Biochemist: A lone tryptophan sits near the start of the target chain, in a site made of loops, strands and a little helix. The target is a phage head-tail adaptor from Eubacteriales, and the binder is a 94-residue minibinder.

The target sequence: MWNESIRLLKKGNSTQDKDGFYQPEGELSESIPASFTDVTRNDEILASQEGYTADQNIEILACNYSGEGSLMDESDGSIYEVRRTYRRNKSMSMILTCERRQNGTV

The starting binder: SPEAEKRAREVLAVIEEFLDFRISLAEQHGSEDAKDVLSLSRYLKRHAKSYVGPVPAILKQVLHVAKAMRGIASPEERAELDRRAEEVIKEANQ

Co-folded model of the target and the binder:
Amino acid sequence: MWNESIRLLKKGNSTQDKDGFYQPEGELSESIPASFTDVTRNDEILASQEGYTADQNIEILACNYSGEGSLMDESDGSIYEVRRTYRRNKSMSMILTCERRQNGTV
Amino acid sequence: SPEAEKRAREVLAVIEEFLDFRISLAEQHGSEDAKDVLSLSRYLKRHAKSYVGPVPAILKQVLHVAKAMRGIASPEERAELDRRAEEVIKEANQ
Repeated sequence: MWNESIRLLKKGNSTQDKDGFYQPEGELSESIPASFTDVTRNDEILASQEGYTADQNIEILACNYSGEGSLMDESDGSIYEVRRTYRRNKSMSMILTCERRQNGTV
Repeated sequence: SPEAEKRAREVLAVIEEFLDFRISLAEQHGSEDAKDVLSLSRYLKRHAKSYVGPVPAILKQVLHVAKAMRGIASPEERAELDRRAEEVIKEANQ
């Protein structure tokens, strides 16, 4: 069911604040619809082989994705790293297999 | 600018009308694809009511889902979808 929303983090260099700490990179996209689904066993196997954790599958409309590496869940501010993408031929949507960022929020 | 904001709200209202039509159409179909179109169309209608971003961004999503509805629709329904979609695009480009 399409009842979640996210924002993609657009390309950009991380910016340092006045204290020398890096801030989340770039500009957030507009709010876009999403559907959160559990990762599969195959997702976990692939993630282990690649050295990351598959924490969440996030389905979005394919027209909204341009290769962004990160996104924010609007419900709680959690940041996810996009580790793998999958789009079945001619599908209107695609699946982003994501790892949750440890410091989690913007 | 106030003029640009007023124009954007006018286009968003036309988008909402298109979505009302598409919602009505999707409700008449019982397939799983139609349920997804219905859910997305309802989301986009709510989104349009309070939308403050660039109109082309929301319109892109609306038209992308319209392509999926075309695959479900009968020839007569598809023709009406296409006519209405062209009207929305025309309004957005003014």

How do they meet?

Structural biologist: Every structure and every effect on binding here is computed, not measured. On binder helix 2, Ser39 hydrogen-bonds to the backbone of that tryptophan, target Trp2, while Leu40, Tyr43 and His47 continue along the target's surface. Binder helix 3 lies against target Glu30, Leu61, Cys63, Asn64 and Met92. This design is the running best as we begin.

Biochemist: The first step pairs p.His47Asn in helix 2 with p.Gln61Ser in helix 3. What happens?

Structural biologist: The pair is predicted to impair binding. Binder His47 hydrogen-bonds to the backbone of target Ser31, and binder Gln61 to target Asn64. The shorter replacements may not reach those partners, but the variant has no reliable pose, and the two effects cannot be separated.

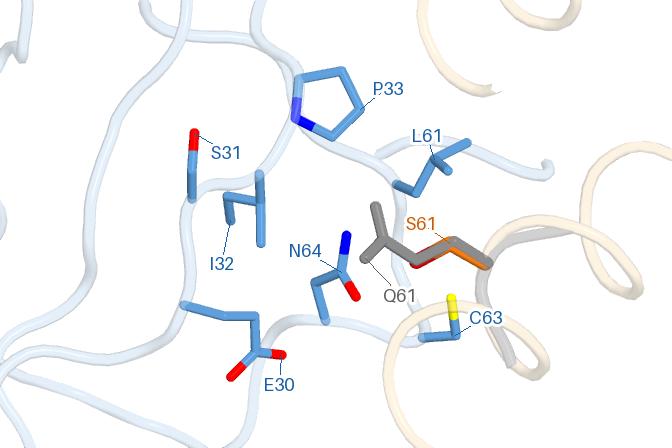
The p.Gln61Ser edit is laid onto the earlier pose, old side chain gray and new orange, with target residues including Leu61, Cys63 and Asn64 in blue. Here and below, any dashes link polar atoms that lie close in one sampled model; the text follows the consensus of the predictions, so the two can differ.

Biochemist: What about p.Tyr43Lys, in helix 2?

Structural biologist: Predicted affinity falls sharply. The binder's tyrosine rests on target Pro33, and aromatic rings often pair well with proline. A flexible, charged lysine has no such flat face, which may be why the model cannot place this variant with confidence.

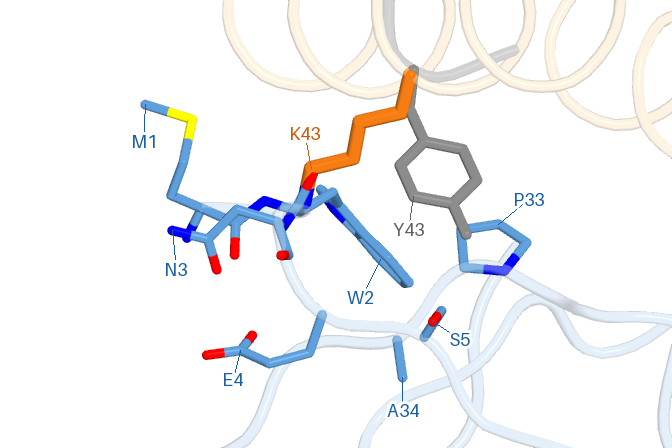
The p.Tyr43Lys edit is overlaid on the earlier pose, near target Trp2, Ser5 and Pro33.

Biochemist: And p.His64Leu, in helix 3?

Structural biologist: It ranks worse. Binder His64 touches target Leu61, Cys63 and Met92, and hydrogen-bonds to the Met92 backbone. Leucine offers only a hydrocarbon surface. Its placement is uncertain, but I infer that some polarity is useful here despite the hydrophobic neighbors.

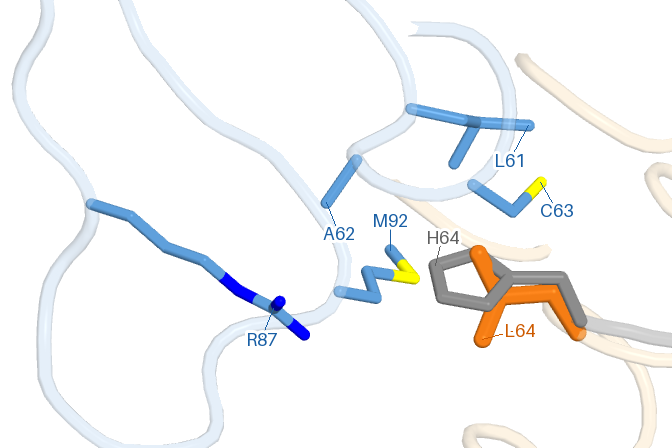
The p.His64Leu edit appears beside target Leu61, Cys63 and Met92.

Biochemist: How does p.His64Ile fare at the same position?

Structural biologist: By the model, it too is less likely to bind than the running best, and no dependable pose emerges. Isoleucine branches differently from leucine yet also fails to replace the histidine, suggesting that the trouble lies in their shared nonpolar character.

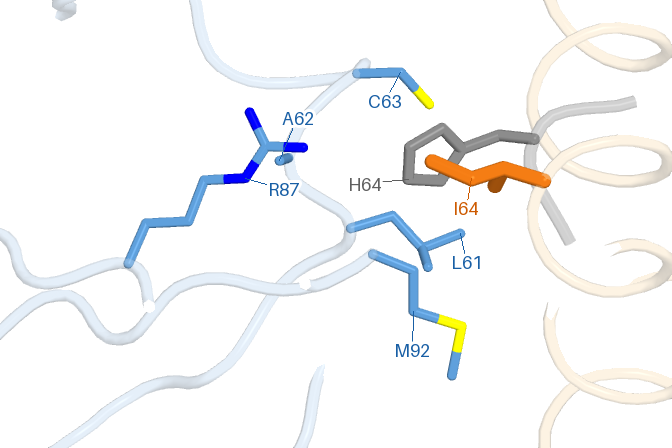
Target Leu61, Cys63 and Met92 are drawn around p.His64Ile.

Biochemist: Next come p.His47Arg in helix 2 and p.Lys60Thr in helix 3, together.

Structural biologist: Predicted affinity falls. The edits replace the binder histidine that bonds to the backbone of target Ser31 and the binder lysine that bonds to the backbone of target Cys63. Arginine may be too long, or threonine may sit poorly in a helix. With the arrangement unresolved, neither can be singled out.

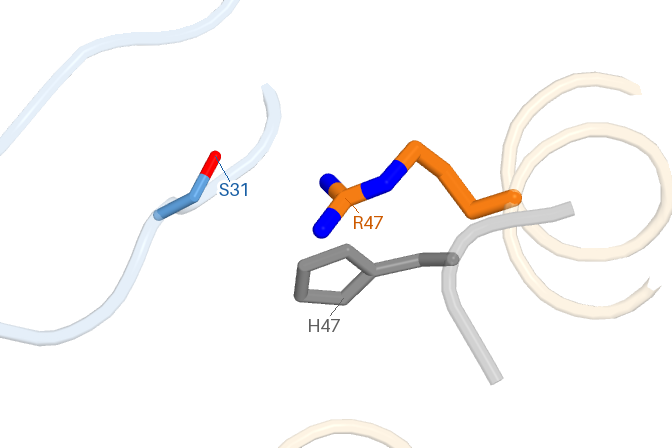
The p.His47Arg edit is shown with target Ser31.

Biochemist: What does p.Lys60Leu do alone?

Structural biologist: It ranks about the same, so it is not kept. Leucine gives up the hydrogen bond to target Cys63 but still leans on that residue. Elsewhere, binder Tyr43 picks up target Ile32, while binder Ala57 loses touch with target Glu30. The lysine's hydrogen bond therefore looks dispensable, at least when the packing survives.

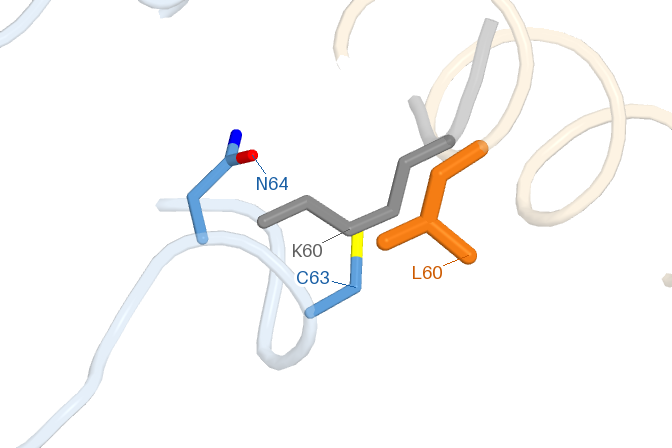
The p.Lys60Leu edit appears near target Cys63 and Asn64.

Biochemist: And p.Gln61Leu with p.Val65Arg, both in helix 3?

Structural biologist: That variant is far less likely to bind, by the model, and has no trustworthy pose. Leucine cannot make the hydrogen bond from binder Gln61 to target Asn64. Arginine brings bulk and charge to where binder Val65 meets the hydrophobic target Leu61. Either edit could be costly, or both.

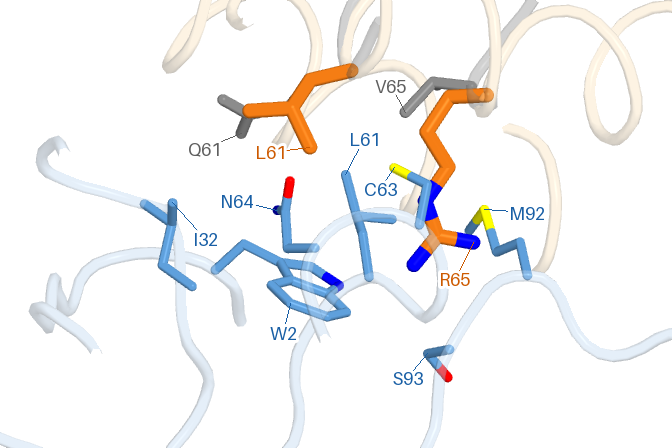
Both p.Gln61Leu and p.Val65Arg are laid onto the earlier pose, with target Leu61, Asn64 and Met92.

Biochemist: Back in helix 2, what comes of p.Tyr43His?

Structural biologist: It is predicted to impair binding. Histidine keeps a ring, but a smaller and more polar one, which would plausibly cover target Pro33 less well than tyrosine. That reading rests on chemistry, since the modelled placement is unreliable.

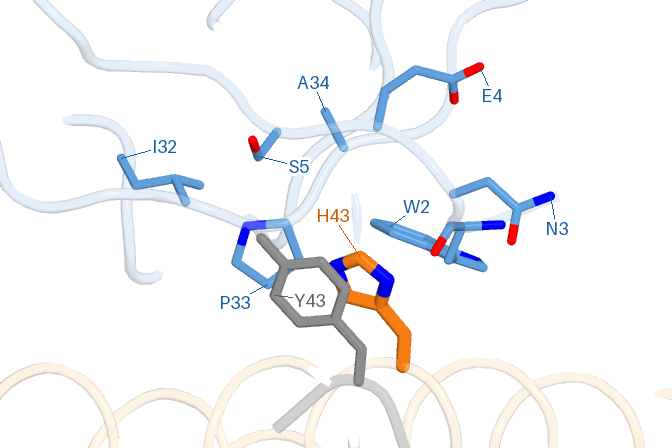
The p.Tyr43His edit is seen among target Ser5, Ile32 and Pro33.

Biochemist: And of p.Tyr43Trp?

Structural biologist: Predicted affinity rises greatly, and this becomes the running best. Binder Trp43 keeps the contact with target Pro33, extends over Ser31 and Ile32, and hydrogen-bonds to Ser5. The broad indole, with its ring NH donor, seems well matched to this partly polar patch.

Other contacts shift too. Binder Asp36 now meets target Trp2, and binder Tyr51 touches and hydrogen-bonds to target Glu30. Binder His47 loses its bond to target Ser31, and binder Ala57 its contact with target Glu30.

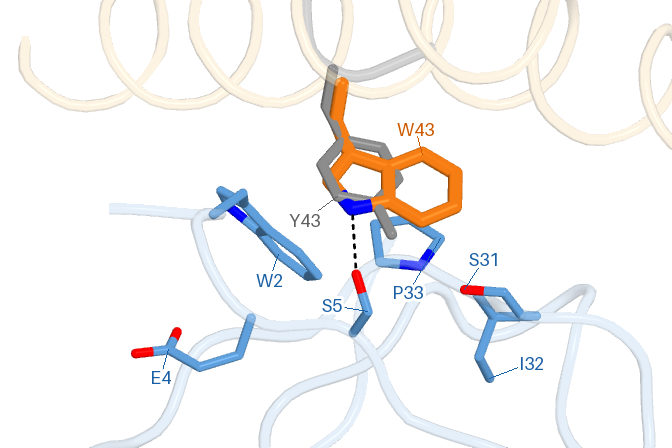
The p.Tyr43Trp edit is shown with target Ser5, Ser31, Ile32 and Pro33.

Biochemist: With that tryptophan carried forward, what does p.Glu16Ala do?

Structural biologist: Predicted binding is essentially unchanged, and the glutamate stays. This position is in binder helix 1, where neither side chain makes lasting contact with the target, so removing the charge probably matters little to the interface.

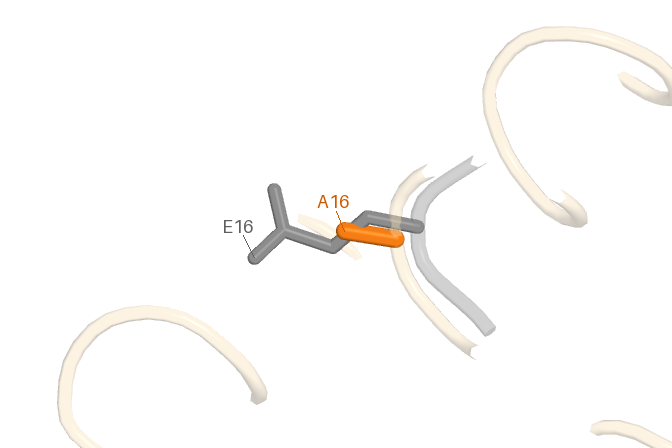
The p.Glu16Ala edit is shown with no target residue close enough to draw.

Biochemist: How about p.Leu40Phe, in helix 2?

Structural biologist: It ranks far worse. Binder Leu40 nestles among target Trp2, Pro33, Leu61 and Met92. Phenylalanine is also hydrophobic, but larger and more rigid, and the model finds no convincing fit. The likely lesson is that this pocket selects for shape as well as greasiness.

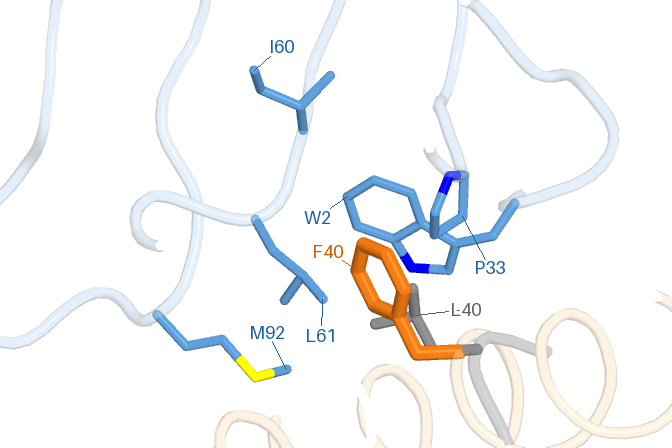
Target Trp2, Pro33, Leu61 and Met92 surround p.Leu40Phe.

Biochemist: What follows from p.Trp43Gln?

Structural biologist: A steep fall in predicted affinity. Glutamine could in principle hydrogen-bond to target Ser5, but it lacks the ring surface that tryptophan spreads across target Ser31, Ile32 and Pro33. Although its pose is uncertain, the series at binder position 43 points to aromatic area: tryptophan leads tyrosine, which leads histidine.

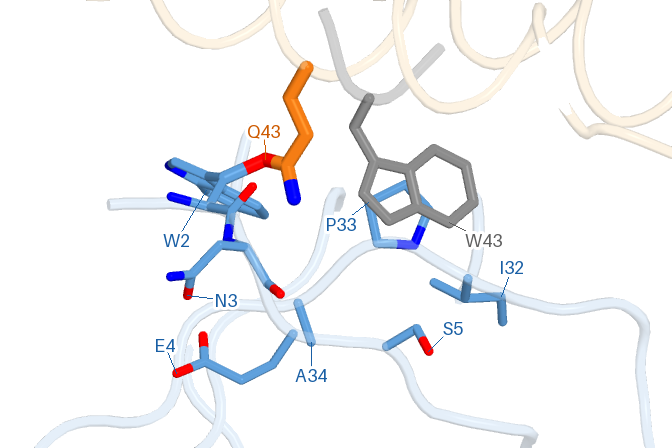
The p.Trp43Gln edit is drawn near target Ser5, Ile32 and Pro33.

Biochemist: This step combines p.Leu40Lys in helix 2 and p.Ala68Glu in helix 3. How does it do?

Structural biologist: Together they are predicted to impair binding severely. Binder Leu40 occupies the hydrophobic pocket, and binder Ala68 touches target Met92 as well. Burying charges there would mean stripping away their water, a plausible penalty. There is no firm pose to check, and neither edit is tested alone.

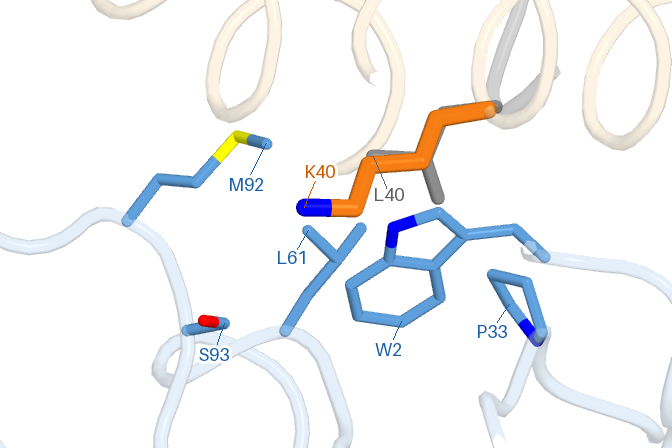
The p.Leu40Lys edit is superimposed on the earlier pose, amid target Trp2, Pro33, Leu61 and Met92.

Biochemist: And p.Gln61Tyr, in helix 3?

Structural biologist: The model makes it much less likely to bind. Binder Gln61 offers a slim amide to target Asn64, and a bulky phenol may be unable to reproduce that geometry. The new contacts cannot be read with confidence, but this single edit shows that the position is sensitive in itself.

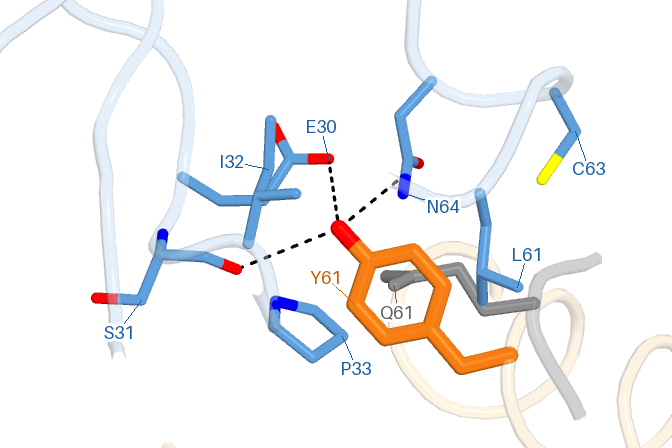
The p.Gln61Tyr edit appears with target Ile32, Leu61, Cys63 and Asn64.

Biochemist: What about p.Asp36Thr, in helix 2?

Structural biologist: It ranks worse. Threonine keeps the aspartate's contact with target Trp2 and adds target Met92. Binder Asp33 also reaches Met92, binder Trp43 meets target Asn3, and binder Lys60 forms a salt bridge with target Glu30. However, binder Leu40 loses target Met92, and the hydrogen bonds from binder Trp43 to target Ser5 and binder Tyr51 to target Glu30 disappear. Those losses apparently outweigh the gains.

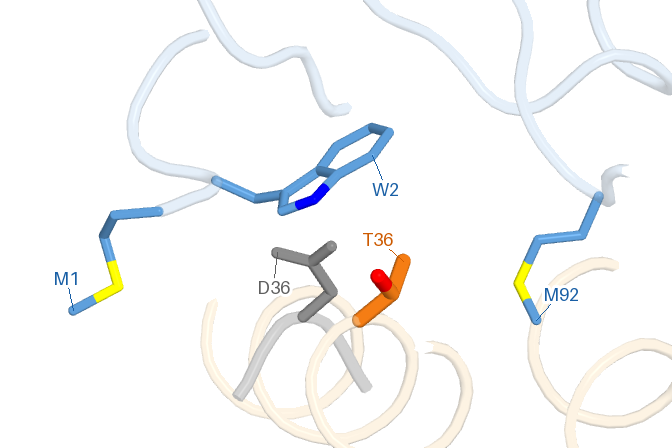
The p.Asp36Thr edit is shown beside target Met1, Trp2 and Met92.

Biochemist: And p.Asp36Arg?

Structural biologist: Predicted affinity drops a long way. Arginine makes a salt bridge with target Glu59 and a hydrogen bond to target Ser93, but leaves target Trp2. Binder Trp43 again loses its bond to target Ser5, and binder Tyr51 no longer rests against target Glu30. Both replacements for Asp36 seem to disturb how helix 2 sits, a cost that a new salt bridge need not repay.

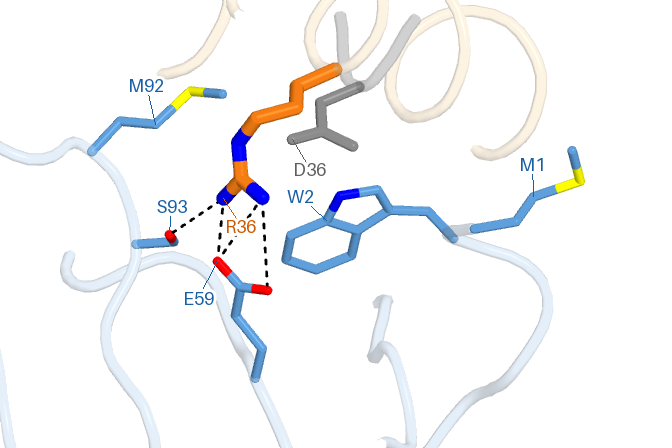
Target Trp2, Glu59, Met92 and Ser93 are drawn around p.Asp36Arg.

Biochemist: One residue along the helix, what does p.Val37Tyr do?

Structural biologist: It is predicted to improve binding, and joins Trp43 in the running best. Binder Val37 has no persistent contact with the target, whereas tyrosine reaches target Met92. Aromatic rings pack well against methionine, so the gain plausibly comes from extending the hydrophobic interface without displacing other contacts.

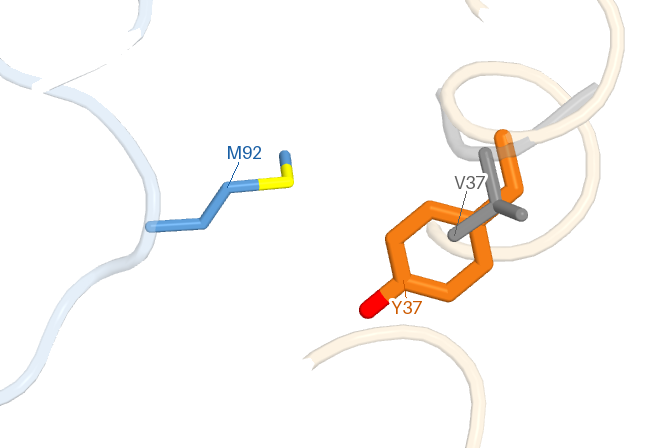
The p.Val37Tyr edit is shown with target Met92.

Biochemist: How do p.Pro54Asn, in the loop between helices 2 and 3, and p.His64Asp, in helix 3, fare together?

Structural biologist: The pair ranks better, and both edits are carried forward. Binder Pro54 has no stable target partner, but asparagine touches and hydrogen-bonds to target Glu30. Binder Tyr51 moves its hydrogen bond from that glutamate to the backbone of target Ser31.

Binder Asp64 keeps only target Cys63, giving up the histidine's contacts with target Leu61 and Met92, while binder Gln61 gains packing against target Leu61 and Cys63. The aspartate may help, or it may be a cost that the asparagine covers. No variant separates them.

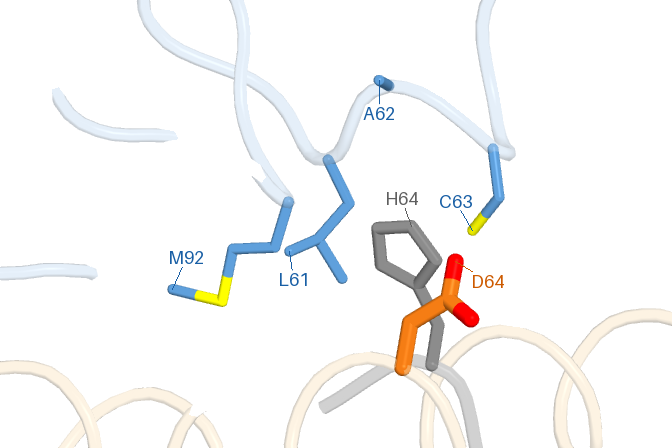
The p.His64Asp edit appears near target Leu61, Cys63 and Met92.

Biochemist: Which design is best overall?

Structural biologist: The one carrying p.Val37Tyr, p.Tyr43Trp, p.Pro54Asn and p.His64Asp. It ranks far better than the start, and its interface is predicted with confidence.

Its sequence: SPEAEKRAREVLAVIEEFLDFRISLAEQHGSEDAKDYLSLSRWLKRHAKSYVGNVPAILKQVLDVAKAMRGIASPEERAELDRRAEEVIKEANQ

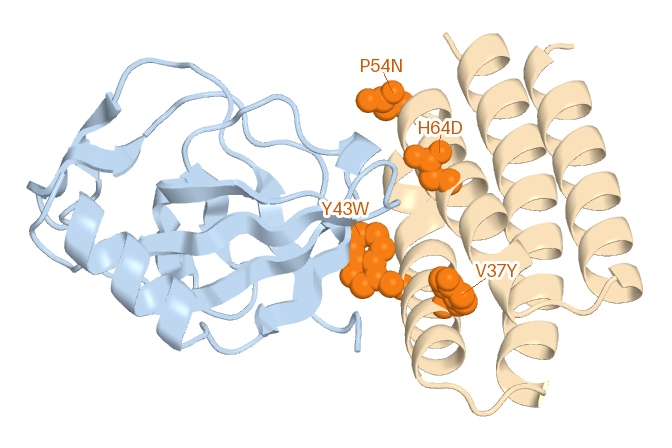
The whole final complex shows the target in pale blue and the binder in pale orange, with side chains that differ from the start as orange spheres.

Biochemist: So what does this target want from a binder?

Structural biologist: The predictions favor a closely fitted hydrophobic center with polar contacts around it. On helix 2, that means leucine at binder position 40, among target Trp2, Pro33, Leu61 and Met92, and tryptophan at 43, covering target Ser31 to Pro33 and hydrogen-bonding to target Ser5 and the Glu4 backbone. They also favor binder Tyr37 against target Met92 and binder Asp36 against target Trp2. Binder Ser39 bonds to the Trp2 backbone, though it is never varied.

On helix 3, they favor binder Gln61 for its bond to target Asn64. Small nonpolar residues at binder positions 65 and 68 look suitable, as does Asn54 combined with Asp64, but that evidence comes from paired edits. Binder position 60 tolerates leucine, and 16 tolerates alanine.

In the binder, the predictions argue against smaller or nonaromatic side chains at 43, bulky rings at 40 or 61, leucine or isoleucine at 64, threonine or arginine at 36, and probably charges at 40, 65 or 68. They favor new contacts that leave those of Leu40 and Trp43 intact.